Designing a nanobody against a Clostridium perfringens Mrr domain protein

The target is a restriction endonuclease type IV Mrr domain-containing protein from Clostridium perfringens.

Target sequence: MDDLDDRDFEIFCAEVFKKQGFKVFLTQETGDYGRDLIINDNIYVECKKFDENNSVGRPILQKLLGAMDMFNIEKGIVITTGKYSNTAKEAAKMSGKLILWDSKDLFKFLMADKKKAQKMIYR

Starting nanobody, numbered sequentially rather than by an antibody scheme: QVQLVESGGGLVQAGDSLRLSCAASGRTSSKYNTGWFRQALGKEREFVAVIIQIIRFPYYTDSVKGRFTISRDNAKNTVYLQMNSLKPEDTAVYYCARSRSLNILKFLAGVGIDYWGQGTQVTVSS

Here is the predicted structure of the unmutated complex.
Amino acid sequence: MDDLDDRDFEIFCAEVFKKQGFKVFLTQETGDYGRDLIINDNIYVECKKFDENNSVGRPILQKLLGAMDMFNIEKGIVITTGKYSNTAKEAAKMSGKLILWDSKDLFKFLMADKKKAQKMIYR
Amino acid sequence: QVQLVESGGGLVQAGDSLRLSCAASGRTSSKYNTGWFRQALGKEREFVAVIIQIIRFPYYTDSVKGRFTISRDNAKNTVYLQMNSLKPEDTAVYYCARSRSLNILKFLAGVGIDYWGQGTQVTVSS
Repeated sequence: MDDLDDRDFEIFCAEVFKKQGFKVFLTQETGDYGRDLIINDNIYVECKKFDENNSVGRPILQKLLGAMDMFNIEKGIVITTGKYSNTAKEAAKMSGKLILWDSKDLFKFLMADKKKAQKMIYR
Repeated sequence: QVQLVESGGGLVQAGDSLRLSCAASGRTSSKYNTGWFRQALGKEREFVAVIIQIIRFPYYTDSVKGRFTISRDNAKNTVYLQMNSLKPEDTAVYYCARSRSLNILKFLAGVGIDYWGQGTQVTVSS
């Protein structure tokens, strides 16, 4: 019985990026533009709060990639509390533009020092 | 208002196991980060373990990692701390803590805790 919703997860992710020294713009709740956060004005992030056995599929990645293409963004991040399907992982690899994170990755990023955190985003 | 009641403490020998429980009463919410702190005699209260609710991720202080396991039973509104391979240095009063804040770093520092339990004594003899 989890009262936390998608917006709570988006806010949590925003605070994690802020903690690591990134400039963060948290988008509005309304509208479906395929990204929830904008990092340093040039990285789009999509946050998906899923049950641990649910998987982020290719359509979610394609939606983020579409938004990125519209605004000439070359790097995107998907963050989920669930898993990634094999087709989503394949799509991310073929794109070369997406970082896929689960809860473990997000936690590592949260606990990293700022130098490590920069490397997790920029390589 | 939420009240936290710890149980399961006691006197055991080194190498033994104990399971602490933290039952919450009153208004229930799954937004809380819930965890455990401990305070040994003459020392400051220190973080032990937490379930980071928003990502369903357990985190432990280094000295207990691999020996202690935190878990949650949502139906019973209870958080457990399974303590295996106990050592004399684990001797302390163990406190359950809850915070509404999503800021986990404040929780780890024991800052902005909304509710503390009364504490349960764990004593580990050699």

All structures and binding outcomes here are computational predictions, and none has been measured.

Trial 1. In the starting binder, Ser30 touches target Asp2 and Asp3, Arg56 hydrogen-bonds to the backbone of target Phe50 and Thr81, Tyr59 rests on target Phe107, and Thr28 has no steady partner. How would you characterise binding after T28S, S30D, R56I and Y59R?

Prediction: Impaired. Binder Ile56 cannot make arginine's hydrogen bonds, and Asp30 brings negative charge beside target Asp3. Either may contribute. The starting design remains the current lead.

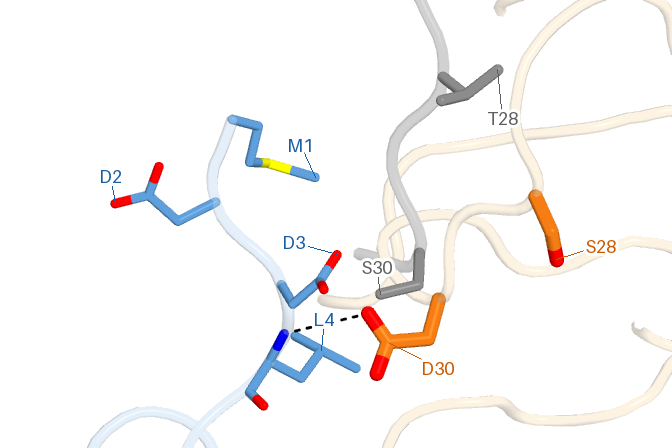
S30D and T28S beside target Met1, Asp2, Asp3 and Leu4, with old side chains gray, new ones orange and target residues blue. Only one of the repeated predictions is pictured each time, with dashes for its possible hydrogen bonds; the text counts only contacts that most of the models share.

Trial 2. Binder Ser30 lies by the target's acidic N-terminus, Lys31 forms a salt bridge with target Asp8, and Ile52 contacts target Phe107. If you tried S30F, K31N and I52P, what would you anticipate?

Prediction: A large decline, with no reliable placement of the binder. Asparagine cannot form the salt bridge and proline may distort CDR2, but the cause is uncertain.

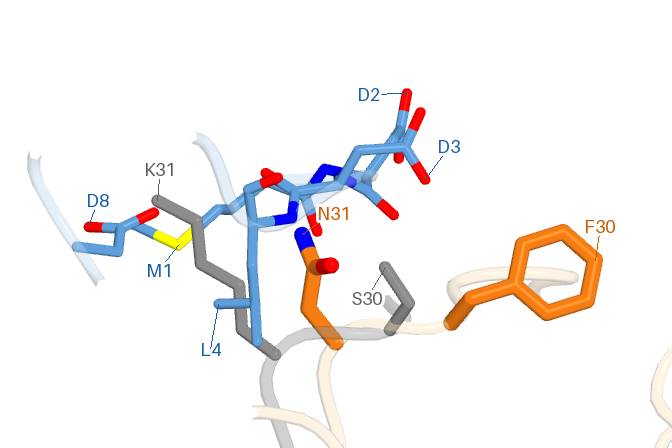
K31N and S30F near target Asp2, Asp3, Leu4 and Asp8.

Trial 3. Binder Ile54 nestles among target Leu4, Asp8, Phe9, Phe12 and Lys49, while Ser29 grazes target Asp3 and Tyr59 meets target Phe107. What is the effect of S29K, I54H and Y59N?

Prediction: Negative. Binder His54 loses target Phe9 and Lys49, and Lys29 finds no lasting partner. A polar ring probably suits this largely hydrophobic site less well than isoleucine.

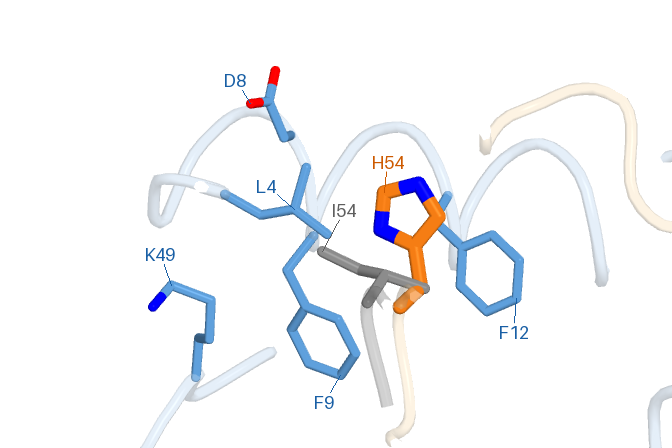
I54H among target Leu4, Asp8, Phe9, Phe12 and Lys49.

Trial 4. Binder Ile55 sits against target Phe9, Phe12, Thr81 and Phe107, its backbone hydrogen-bonding to target Ser103. Binder Phe57 touches target Lys104 and Phe107, and Leu108 touches target Met111. How would you describe binding after I55F, F57Y and L108R?

Prediction: Severely impaired, with no dependable model of the complex. A ring at 55 may crowd the target's phenylalanines, and arginine is an unlikely partner for methionine.

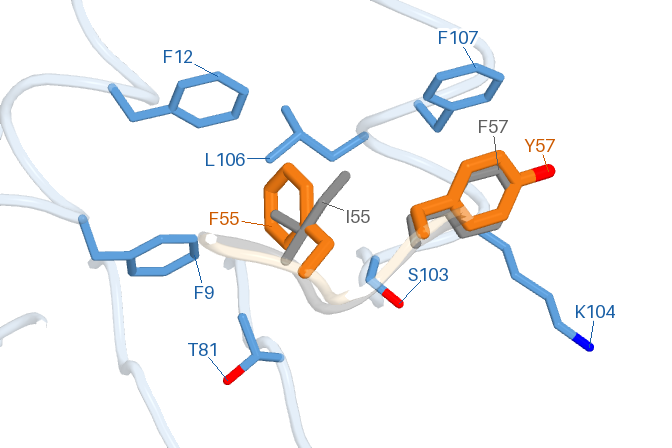
I55F and F57Y near target Phe9, Phe12, Lys104 and Phe107.

Trial 5. Binder Thr28 has no regular contact, whereas Ile55 lies within the target's aromatic cluster. What would you expect from T28K and I55T?

Prediction: A decline. Binder Thr55 keeps the backbone hydrogen bond but loses target Phe9 and Phe107, suggesting that it is too small and polar. Binder Lys28 only brushes target Asp2, and Lys31 loses its salt bridge.

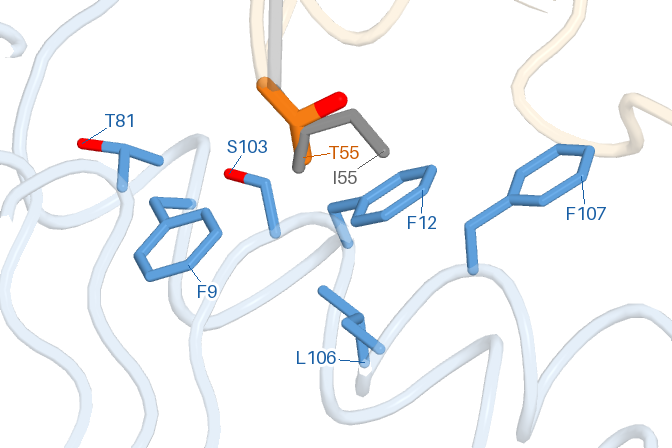
I55T near target Phe9, Phe12, Thr81, Ser103 and Phe107.

Trial 6. Binder Ser29 and Ser30 lie by target Asp3, Arg56 bonds to the backbone of target Phe50 and Thr81, and Ile104 contacts target Leu110. How do S29K, S30Y, R56V and I104R affect binding?

Prediction: Very negatively, leaving the binder's position unresolved. Valine cannot supply arginine's hydrogen bonds, and a charge at 104 may be unwelcome beside leucine.

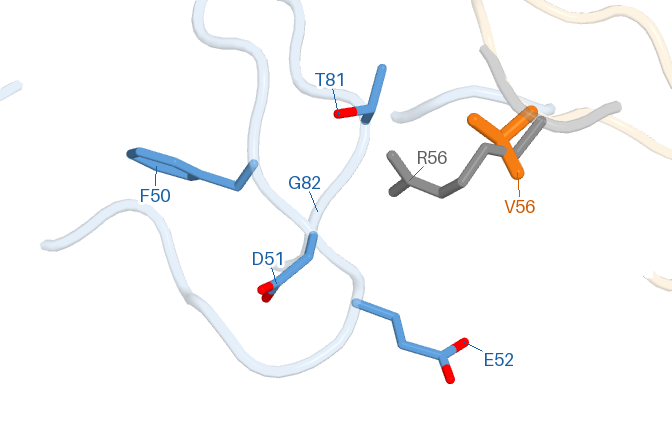
R56V near target Phe50, Asp51, Glu52 and Thr81.

Trial 7. Binder Ser30 adjoins target Asp3, Ile54 occupies the site by target Phe9, Arg56 bonds to the target backbone, and Leu105 touches target Lys19 and Met111. How would you characterise binding after S30D, I54L, R56Q and L105Y?

Prediction: About unchanged, so the current lead stands. Binder Leu54 retains most of isoleucine's contacts, while Gln56 disengages. Binder Tyr105 reaches target Val16 and hydrogen-bonds to the backbone of target Leu110, perhaps offsetting that loss.

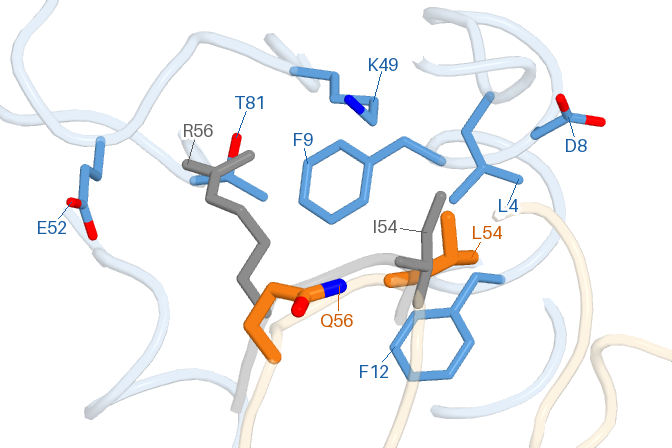
I54L and R56Q near target Leu4, Phe9, Phe12, Glu52 and Thr81.

Trial 8. Binder Ser30 hydrogen-bonds to the backbone of target Asp3, and Ile55 lies among the target's phenylalanines. If you tried S30Y and I55Y, what would you anticipate?

Prediction: A steep decline, with no trustworthy binding arrangement. Bulky rings may fit poorly at either position, and this pairing cannot separate them.

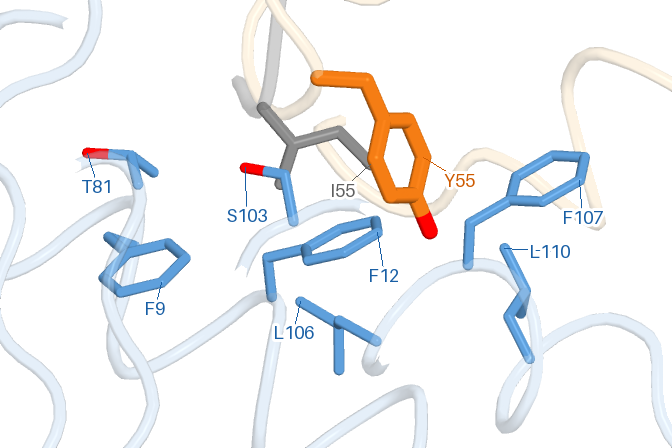
I55Y near target Phe9, Phe12, Ser103 and Phe107.

Trial 9. Binder Ile52 and Phe57 both contact target Phe107, and Phe57 also meets target Lys104. What is the effect of I52V and F57I?

Prediction: Positive, and both substitutions enter the current lead. Binder Ile57 keeps those partners and adds target Ser103, while Val52 only skims target Phe107. Smaller side chains may let CDR2 settle more comfortably against this helix.

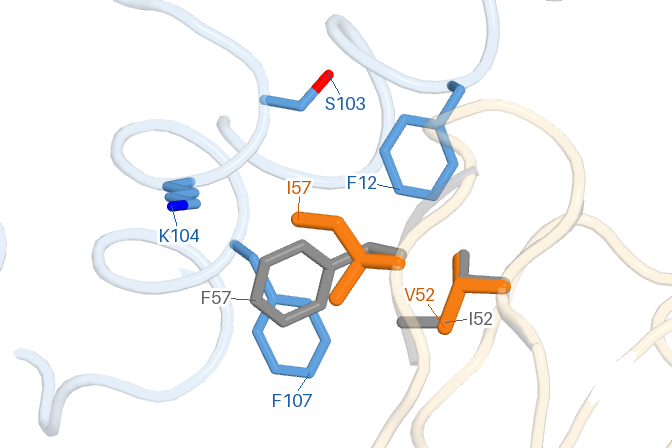
F57I and I52V near target Phe12, Ser103, Lys104 and Phe107.

Trial 10. Binder Ser30 bonds to target Asp3, Ile54 and Ile55 share target Phe12, and Tyr59 touches target Phe107 and Met111. How would you describe binding after S30I, I54P, I55P and Y59F?

Prediction: Greatly impaired, without a credible bound structure. Consecutive prolines probably deform the tip of CDR2, and proline has no backbone NH to offer target Ser103.

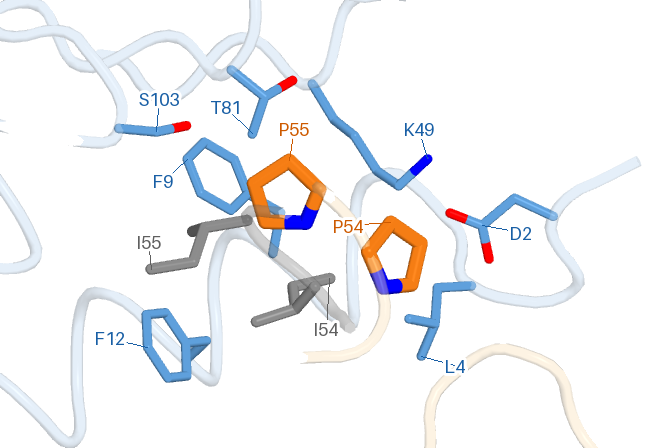
I55P and I54P, laid onto the earlier design's pose, near target Leu4, Phe9, Phe12 and Ser103.

Trial 11. Binder Lys31 pairs with target Asp8. In CDR3, Leu102 contacts target Ile11 and Phe12, while Asn103 has no steady partner. What would you expect from K31T, L102V and N103D?

Prediction: An improvement, and all three join the current lead. The binder shifts, bringing Val102 against target Phe12, Glu15, Val16, Lys19 and Leu110. Binder Asp103 meets the oppositely charged target Lys19, and Tyr32 and Val52 gain target Phe12. This packing plausibly outweighs the lost salt bridge.

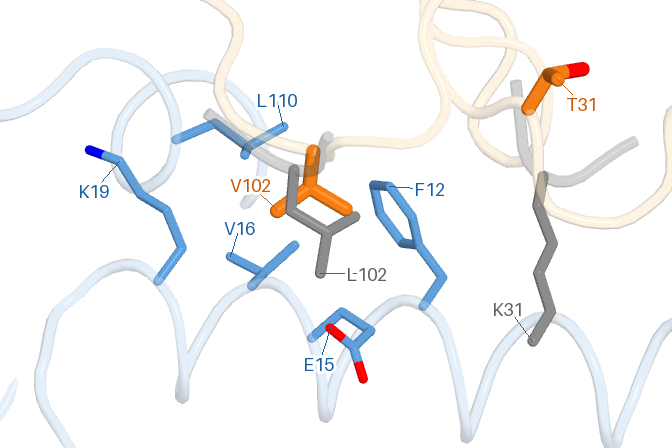
L102V and K31T, with the old binder laid onto the new pose, near target Phe12, Glu15, Val16, Lys19 and Leu110.

Trial 12. Binder Tyr32 and Val52 touch target Phe12, while Ile57 and Tyr59 flank target Phe107. How do Y32N, V52L, I57R and Y59W affect binding?

Prediction: Very negatively. The binder moves again, Asn32 and Leu52 lose target Phe12, and Trp59 trades target Phe107 for Leu110. Binder Arg57 keeps its neighbours, but Asp103 now approaches the like-charged target Glu15. Reduced aromatic packing and charge repulsion are likely contributors.

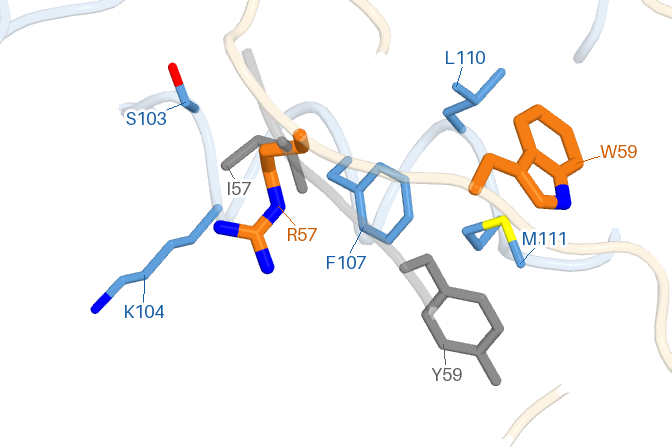
I57R and Y59W near target Lys104, Phe107, Leu110 and Met111.

Trial 13. Binder Ser30 and Thr34 lack steady contacts, Tyr32 touches target Phe12, and Val102 lies along the helix from target Phe12 to Lys19. How would you characterise binding after S30R, Y32F, T34S and V102M?

Prediction: Improved, and the current lead takes all four. Binder Arg30 forms a salt bridge with target Asp8, Phe32 meets target Leu4 and Asp8, and Met102 contacts target Ile11 and Phe12. Ser34 stays unengaged. Restoring a positive partner for Asp8 may help, although no variant tests this alone.

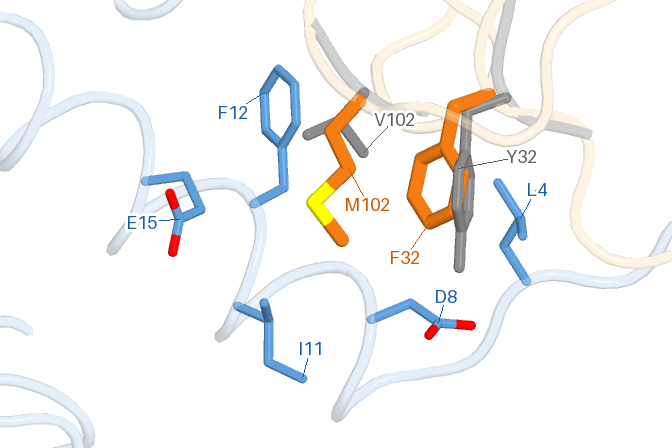
V102M and Y32F, with the old binder laid onto the new pose, near target Leu4, Asp8, Ile11 and Phe12.

Trial 14. Binder Thr31 grazes target Leu4, Val52 contacts target Phe12, and Arg56 bonds to the backbone of target Phe50 and Thr81. If you tried T31R, V52M and R56N, what would you anticipate?

Prediction: A large decline. Binder Arg31 gains a salt bridge with target Asp8, but Met52 moves to target Phe107, Asn56 loses arginine's hydrogen bonds, and Ile55 loses its bond to target Ser103. CDR2 appears to be less well seated.

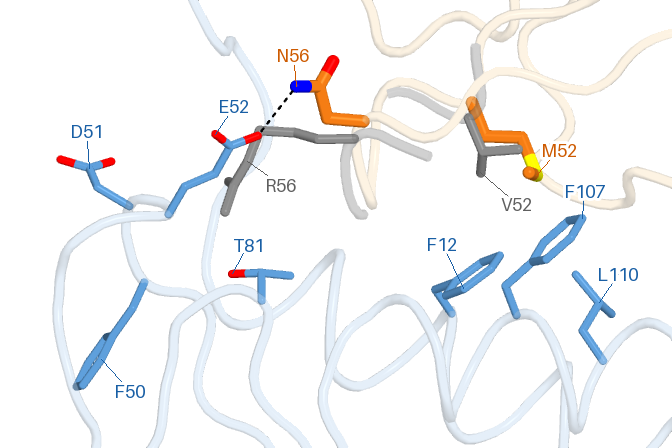
R56N and V52M near target Phe12, Phe50, Thr81 and Phe107.

Trial 15. Binder Ser29 brushes target Asp2, Arg30 and Phe32 engage target Leu4 and Asp8, and Ile55 sits in the aromatic cluster. What is the effect of S29R, R30M, F32N and I55F?

Prediction: Strongly negative. Binder Arg29 pairs with target Asp3, but Met30 and Asn32 give up target Asp8. Binder Phe55 reaches target Leu106 while losing target Phe9 and the Ser103 hydrogen bond. The peripheral salt bridge apparently cannot compensate.

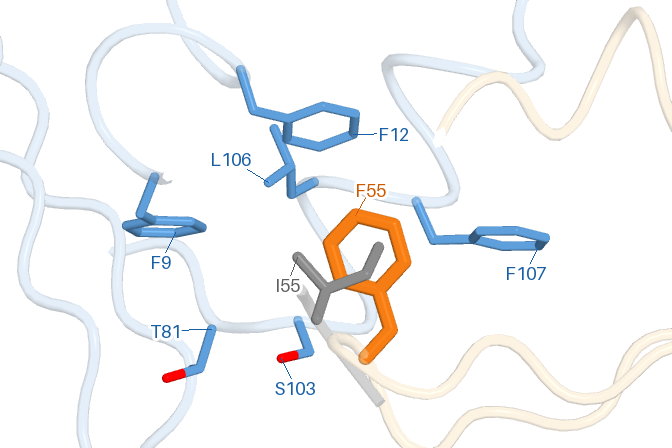
I55F near target Phe9, Phe12, Ser103, Leu106 and Phe107.

Trial 16. Binder Ser29 skims target Asp2, Val52 touches target Phe12, and Met102 contacts target Ile11 and Phe12. How would you describe binding after S29F, V52I and M102P?

Prediction: Impaired. Binder Phe29 meets target Asp3, Ile52 adds target Phe107, and Pro102 exchanges target Ile11 for Glu15. Elsewhere, binder Ile55 loses target Phe9 and Ile104 loses target Phe107. Proline may reshape CDR3, but the contacts give no clear explanation.

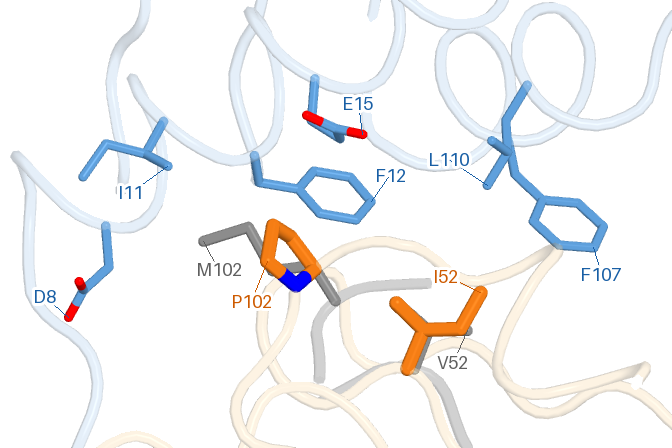
M102P and V52I near target Ile11, Phe12, Glu15 and Phe107.

The best design overall comes from trial 13 and is predicted to bind far better than the start, with a confidently modelled interface. It carries S30R, K31T, Y32F, T34S, I52V, F57I, L102M and N103D.

Final sequence: QVQLVESGGGLVQAGDSLRLSCAASGRTSRTFNSGWFRQALGKEREFVAVIVQIIRIPYYTDSVKGRFTISRDNAKNTVYLQMNSLKPEDTAVYYCARSRSMDILKFLAGVGIDYWGQGTQVTVSS

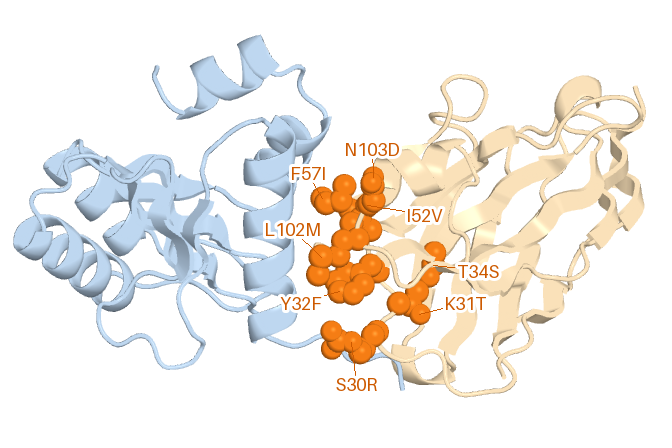
The final complex, with the target pale blue, the binder pale orange and side chains that differ from the start as orange spheres.

The predictions favor hydrophobic packing around target Phe9, Phe12 and Phe107. In the binder, this means isoleucine at 55, isoleucine or perhaps leucine at 54, compact Val52 and Ile57, and Tyr59. Binder Met102, Ile104 and Leu105 extend the nonpolar surface to target Ile11, Leu110 and Met111.

At the edges, the models favor binder Arg30 and Phe32 against target Leu4 and Asp8, with framework Arg72 pairing with target Asp2. They also favor keeping binder Arg56 for its hydrogen bonds to the target backbone, although one variant replaces it without a predicted loss.

The predictions discourage prolines at binder positions 52, 54, 55 and 102, aromatic rings at 30 or 55, and polar replacements at 32, 54 or 55. Because every trial combines substitutions, these preferences for individual positions remain inferences.